The binder covers a patch of the bacterial gliding motility lipoprotein GldH where strands carry the aromatic residues W71 and F73. Loops border this surface, one running through K66, Y67 and S68 and another through G132, I133, T134 and H135.

The target sequence is: MRSSWLLILGLFIFTACGEQPLYEKVVSFDGKQWKQDVTPVFKVKIDNVDVNYNFTLNIRTTTDYKYSNLWIFLKTETPDGQVERKPFQILIANPDGSWVGNKTGTVVETPLVFRHRKLPLKGEYTFTVEQGITHSEVDEVLDIGFRVEVAKSDEETN

The starting design, a 92-residue minibinder, is: MDREEFREAFEELLEEVEEASSPEEVIEILEELGDNIKKLSIDDLTNFPDGSDYIQMLFEYKFEDEDEIGEYILVEFAKDGDELTVEGIALK

In silico complex, binder last:
């Protein structure tokens, strides 16, 4: 009796997964504070090297966030141990004070998107997000999400 | 320079950077790190929503070994009327 209910739930999940990401994880910060020594880590297993991927780094802040930007460093380790580390500036607010991202209530969601990226190796890729600010912590940052999807083929389109 | 030499050289410049009163002074000071230092950005920003203003500078130091991860220098000025004061320095 109980097993049949779980199977029905599983079927609903399968039916809803038409465009499910390959990977999705969210790391939440205690007290809405991203402390300097906290570096969210995302480990993504890639089995297919013949497709392109879209990566989305999603920053959720409150409407009390004090700055117009957020610098981060994205550290990428490939399955063979090569490491790359690059800075990215995430614009949270425009100069006129409007939010760049999507506001829902008191939450602002700001994506950084990397489209059509080819990953040359099968295996586990490690993505580490480091805070790029001079202070010991950043207030009003709720979480960082990381999402990986197979990119749609658009070789026949613009 | 190698990473240890770079960090020692940067530490020797910290007092000068802390006393700088303009982005141009920070650039001149950090040029002492040699030809491998590169200014990536200078941003004149308003702290939204409280309206405070600051200037943020980002520099990259690339080691000669291209496989070596570089290091970054972040310098932040607070604005106090017409005066700029260094409020933050970080090696990242």
């Amino acid at each position: 009796m109980r097993s049949s209910w779980l199977l029905i739930l599983g079927l609903f999940i399968f039916t809803a997964c038409g465009e499910q990401p390959l990977y999705e994880k969210v790391v939440s910060f205690d007290g809405k504070q991203w402390k300097q020594d906290v570096t969210p880590v995302f480990k993504v297993k890639i089995d297919n090297v013949d497709v392109n991927y879209n990566f989305t780094l999603n920053i959720r802040t409150t409407t009390d966030y004090k700055y117009s930007n957020l610098w981060i460093f994205l550290k990428t380790e490939t399955p063979d141990g090569q490491v790359e580390r690059k800075p990215f500036q995430i614009l949270i607010a425009n100069p006129d004070g409007s939010w760049v991202g999507n506001k829902t209530g008191t939450v602002v969601e700001t994506p950084l998107v990397f489209r059509h990226r080819k990953l040359p190796l099968k295996g586990e890729y490690t993505f580490t997000v480091e805070q790029g600010i001079t202070h010991s912590e950043v207030d009003e940052v709720l979480d960082i999400g990381f999402r990986v999807e197979v990119a749609k083929s658009d070789e026949e389109t613009n | 320079m190698d990473r240890e030499e770079f960090r020692e050289a940067f530490e020797e410049l910290l007092e000068e950077v802390e006393e700088a009163s303009s982005p141009e002074e920070v650039i001149e000071i950090l040029e002492e790190l040699g030809d491998n230092i590169k200014k990536l950005s200078i941003d004149d920003l308003t702290n939204f929503p409280d309206g405070s203003d600051y200037i943020q500078m980002l520099f990259e130091y690339k080691f000669e070994d291209e496989d070596e991860i570089g290091e970054y220098i972040l310098v932040e000025f607070a604005k106090d009327g017409d005066e700029l004061t260094v409020e933050g320095i970080a090696l990242k």

All structures here are computed, and each effect comes from comparing predicted interfaces, with nothing measured. Every mutant is built on the working design, the best so far, and judged against it.

## E76G

Introducing E76G into the binder lowers its predicted affinity. On the binder's third strand, E76 hydrogen bonds to the target's T134 and H135, whereas glycine only grazes T134. The binder's K92 also loses its hold on G132 and I133. New contacts form elsewhere, but apparently cannot make up for loosening this loop.

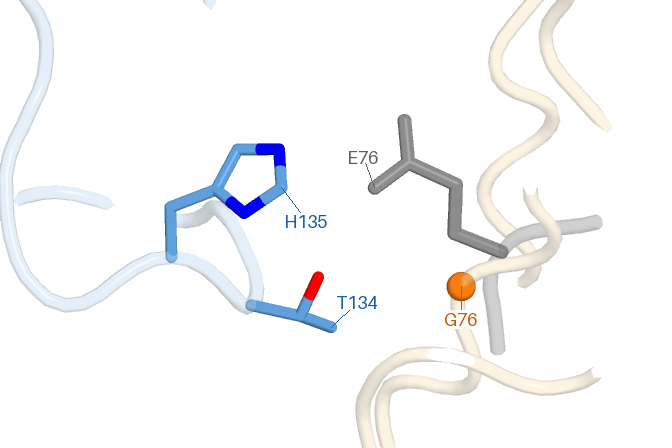
E76G beside the target's T134 and H135, with the old side chain in gray, the new one in orange and target residues in blue. Dashes in these pictures mark polar contacts in a single prediction; the discussion ignores those that don't recur across predictions.

## D43W

D43W probably impairs binding, according to the prediction. D43, on the binder's first strand, has no consistent partner, and the much larger tryptophan only brushes the target's Q89. The binder's F48 gains packing against the target's Y67 and S68, so the contacts leave the loss unexplained.

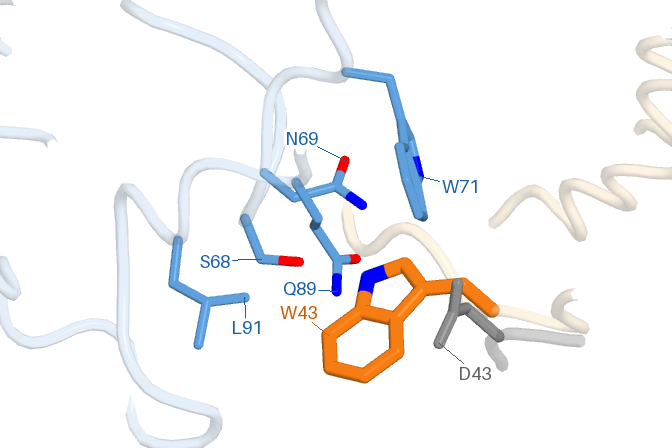
D43W with the target's S68, N69, W71, Q89 and L91.

## D43N

With D43N in place, modelled binding is weaker than for the working design. Asparagine makes only glancing contact with the target's N69, W71 and Q89, and the binder's F48 again settles against Y67 and S68. Since asparagine is close to aspartate in size, the two results at this position suggest that the negative charge matters.

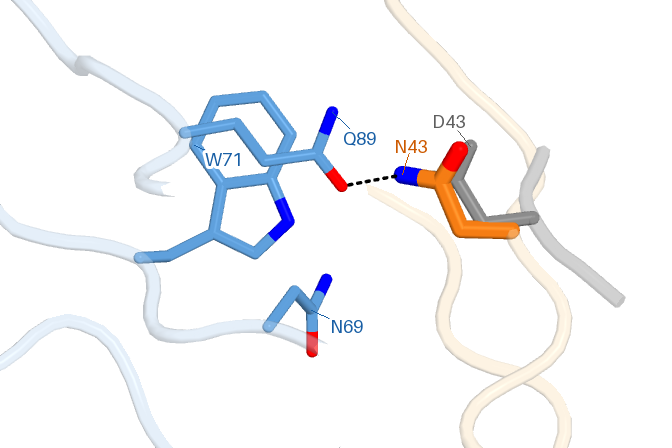
D43N with the target's N69, W71 and Q89.

## E83K

E83K is predicted to preserve affinity. Neither side chain makes lasting contact with GldH from this spot on the binder's fourth strand, which likely explains why reversing the charge matters so little. The substitution is not kept.

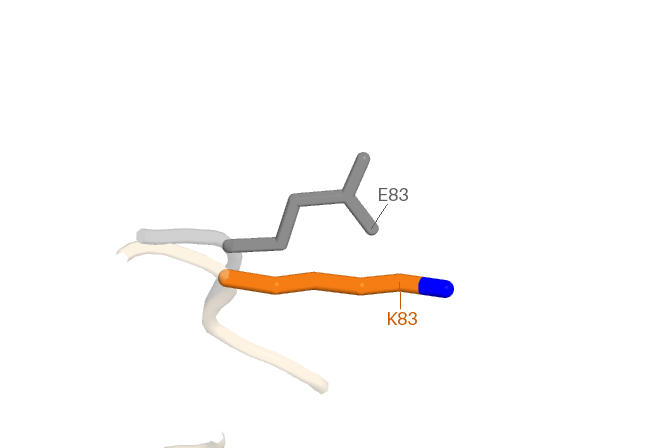
E83K, with no target residue near enough to draw.

## P49D+Y54L

Introducing P49D+Y54L reduces the computed affinity. In a binder loop, D49 reaches the target's K66, which proline did not, and neighboring F48 gains contact with K66, Y67 and S68. On the second strand, L54 rests against the target's Y67 as tyrosine did. The extra contacts bring no net benefit, and this mutant alone cannot say which substitution is responsible.

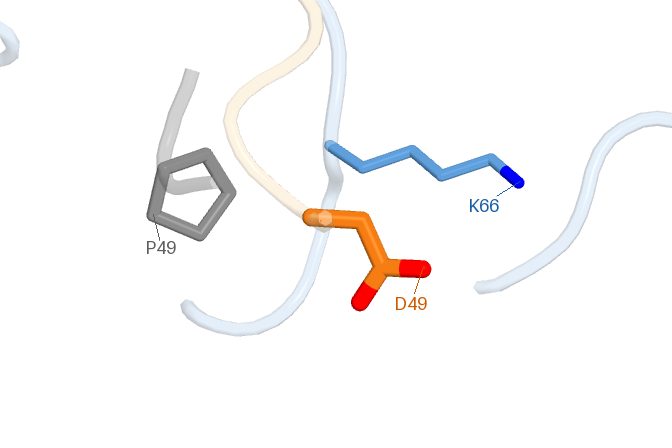
P49D near the target's K66, with the old binder overlaid on the new pose.

## Y54L

Y54L by itself is expected to impair binding, so it could account for the previous result. Leucine still touches the target's Y67, but the hydrogen bond from the binder's E76 to H135 disappears. Tyrosine's flat ring and hydroxyl may seat the binder in a way that a shorter, branched side chain cannot.

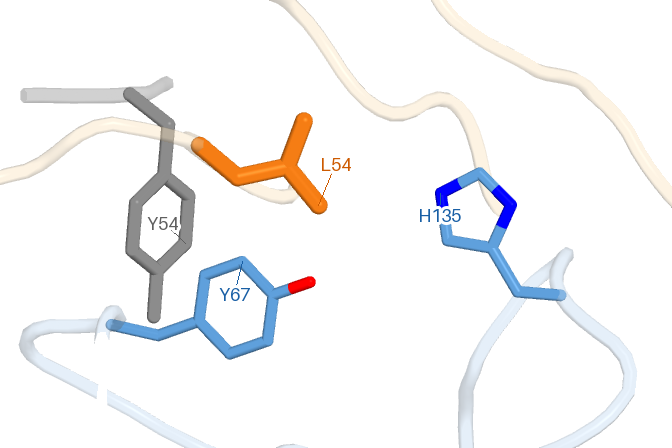
Y54L with the target's Y67 and H135, with the old binder overlaid on the new pose.

## N47K

With N47K in place, predicted binding is much stronger than for the working design. N47, on the first strand, had no regular partner, while lysine lies against the target's Y67, its long aliphatic stem a good match for an aromatic face. Nearby, the binder's L45 now meets the target's N69, and T46 pairs backbone to backbone with S68. The size of the gain probably reflects this whole strand edge docking. N47K joins the working design.

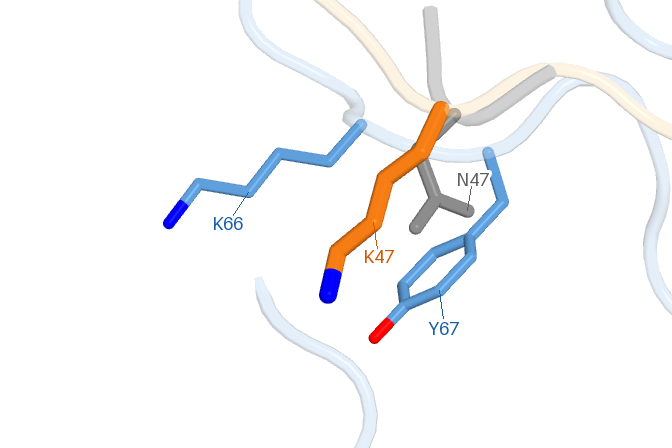
N47K beside the target's K66 and Y67.

## F48Y+L74A

F48Y+L74A is modelled as sharply affinity-lowering. The binder's loop residue F48 nestles among the target's K66, Y67, S68, A93 and G97 and forms a backbone hydrogen bond with K66. Tyrosine gives up K66 and G97 and picks up N94, while the binder's T46 and K47 lose their grip on S68 and Y67.

On the third strand, L74 covered the target's I133 and T134, but alanine hardly reaches T134. A poorly accommodated hydroxyl and a gap in the packing are both plausible causes, and the pair does not separate them.

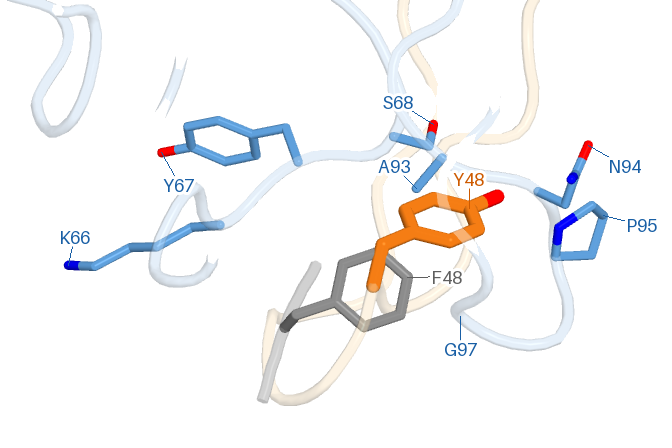
F48Y among the target's K66, Y67, S68, A93, N94, P95 and G97.

## K47V+K92W

Introducing K47V+K92W greatly lowers the predicted affinity. V47 still touches the target's Y67, though with a shorter, uncharged side chain. On the fourth strand, W92 keeps lysine's contacts with the target's F73 and G132 and leans on I133, but loses the hydrogen bond to the I133 backbone. That bond, or the reach and charge of either lysine, may be what is missed.

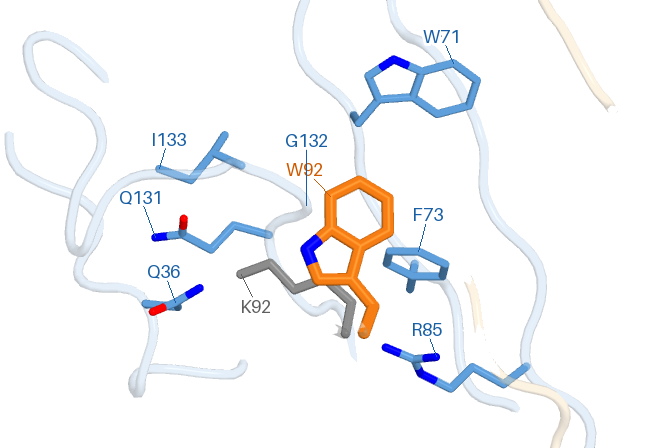
K92W with the target's Q36, W71, F73, R85 and Q131 to I133.

## L74M+A90R

L74M+A90R probably improves binding, the model indicates. Flexible M74 keeps leucine's contact with the target's T134 and trades I133 for W71, the kind of aromatic surface that suits methionine. On the fourth strand, A90 merely touched T134, while arginine also lies along the target's Q36 and hydrogen bonds to the T134 backbone. The binder's K92 gains a hydrogen bond to Q36 as well. Either substitution could be driving the gain, and both are carried forward.

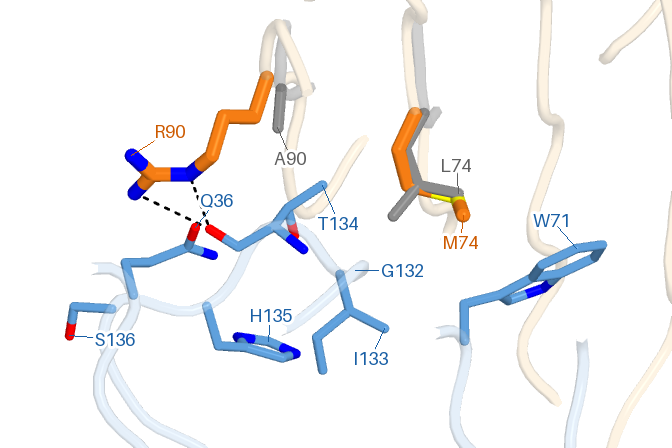
L74M+A90R with the target's Q36, W71 and G132 to S136.

## T46Y+I89V

With T46Y+I89V in place, computed binding is weaker than for the working design. Y46 keeps the backbone hydrogen bonds to the target's S68 and adds packing on S68 and P95. On the binder's fourth strand, V89 only skims T134, as isoleucine did. The binder's S41 comes off the target's W71, hinting at a shift in the first strand, though neither substitution can be singled out.

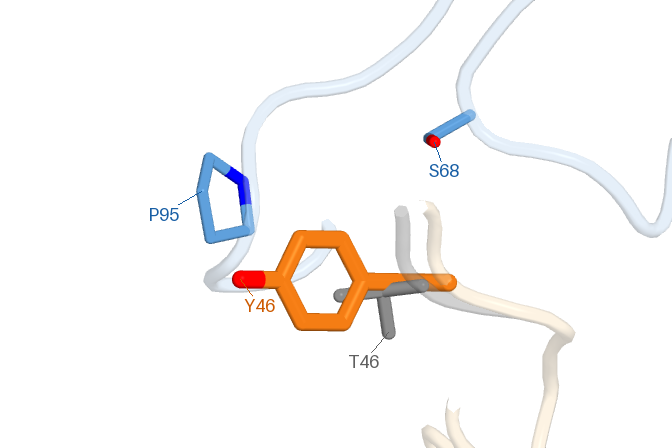
T46Y beside the target's S68 and P95.

## L45V+F63P

L45V+F63P comes out as affinity-preserving in the prediction. On the first strand, V45 retains leucine's contact with the target's N69 and adds Y67, while binder loop position 63 stays clear of the interface. The binder's E76 gains a hydrogen bond to the T134 backbone, but S41 leaves W71 and Y54 loses its bond to N69. These changes seem to cancel, and the working design stays as it is.

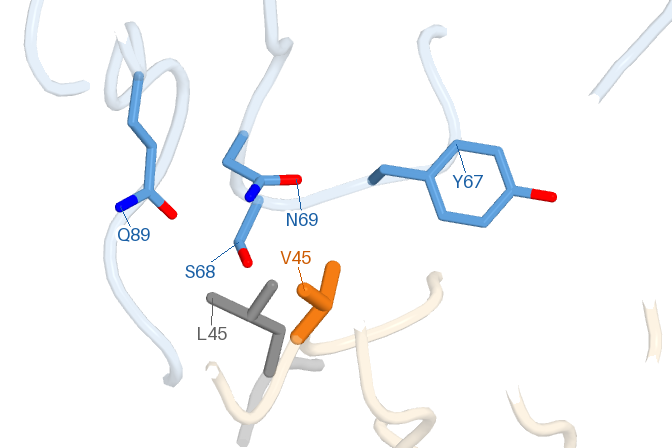
L45V with the target's Y67, S68, N69 and Q89.

## T46Y+R90A

Introducing T46Y+R90A lowers the expected affinity. Y46 again reaches the target's P95, and the binder's S41 again leaves W71. Returning to alanine at position 90 removes arginine's contact with Q36 and its bond to the T134 backbone, and the binder's K92 also lets go of Q36. This fits a useful role for R90 without isolating it, because T46Y also lost ground with a different partner.

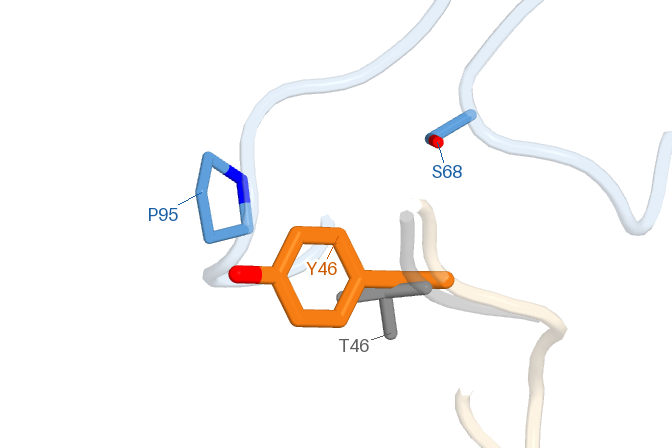
T46Y with the target's S68 and P95.

## Q56N

Q56N is predicted to impair binding severely. From the binder's second strand, Q56 hydrogen bonds to the target's N69 and W71. Asparagine offers the same amide on a side chain one carbon shorter and holds only W71. Bridging the two appears to need glutamine's full length.

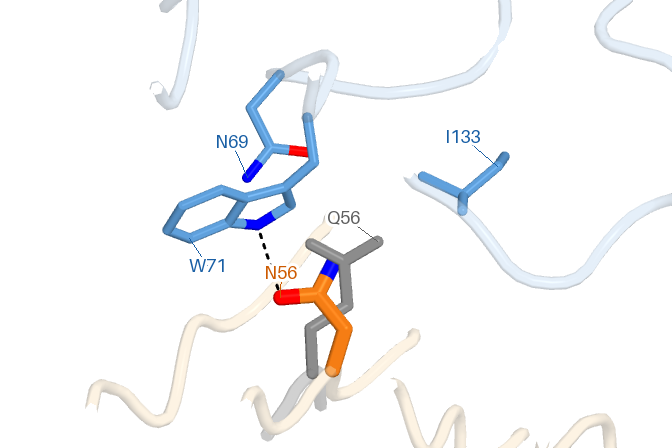
Q56N with the target's N69, W71 and I133.

## Y54Q

With Y54Q in place, modelled binding is far weaker than for the working design. By now Y54 both lies against the target's Y67 and hydrogen bonds to N69 and the S68 backbone. Glutamine keeps only the Y67 contact, and the binder's T46 loses part of its bonding to S68. Neither greasy leucine nor polar glutamine replaces tyrosine, which suggests the site needs a rigid ring and a well-placed hydroxyl together.

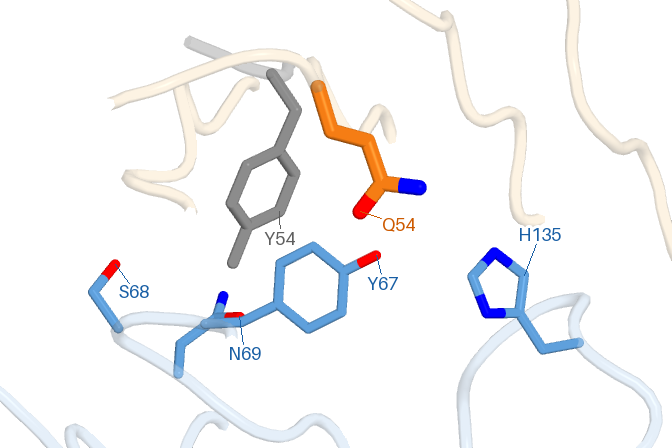
Y54Q with the target's Y67, S68, N69 and H135.

## What GldH wants from a binder

The best design carries N47K+L74M+A90R. Its interface is modelled with confidence, and it is predicted to bind far better than the starting design.

Its sequence is: MDREEFREAFEELLEEVEEASSPEEVIEILEELGDNIKKLSIDDLTKFPDGSDYIQMLFEYKFEDEDEIGEYIMVEFAKDGDELTVEGIRLK

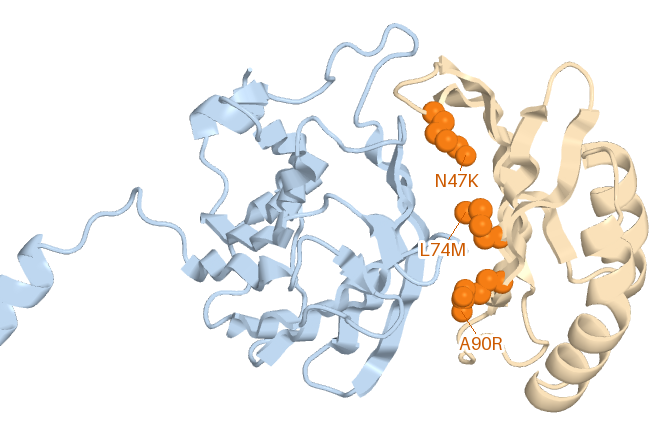
The final complex, with the target in pale blue, the binder in pale orange and the side chains that differ from the start as orange spheres.

Along the target's K66 to N69, the predictions favor backbone pairing from binder residues T46 and F48, a long lysine at 47 against Y67, and tyrosine at 54 for both packing and hydrogen bonding. In the middle, they favor glutamine at binder position 56, spanning N69 and W71. The binder's L58, Y72 and M74 supply hydrophobic cover for the target's W71, F73 and P87, although 58 and 72 were never varied.

At the target's G132 to H135 loop, the predictions favor long polar side chains: glutamate at binder position 76 for T134 and H135, and, on evidence from paired substitutions only, arginine at 90 and lysine at 92 for the loop backbone and nearby Q36.

They disfavor shortening binder residues 56 or 76, removing the ring at 54, or replacing aspartate at 43. Larger aromatics at 46, 48 and 92 appeared only in double mutants, all predicted to bind more weakly, so extra bulk there deserves caution even when it reaches new target residues.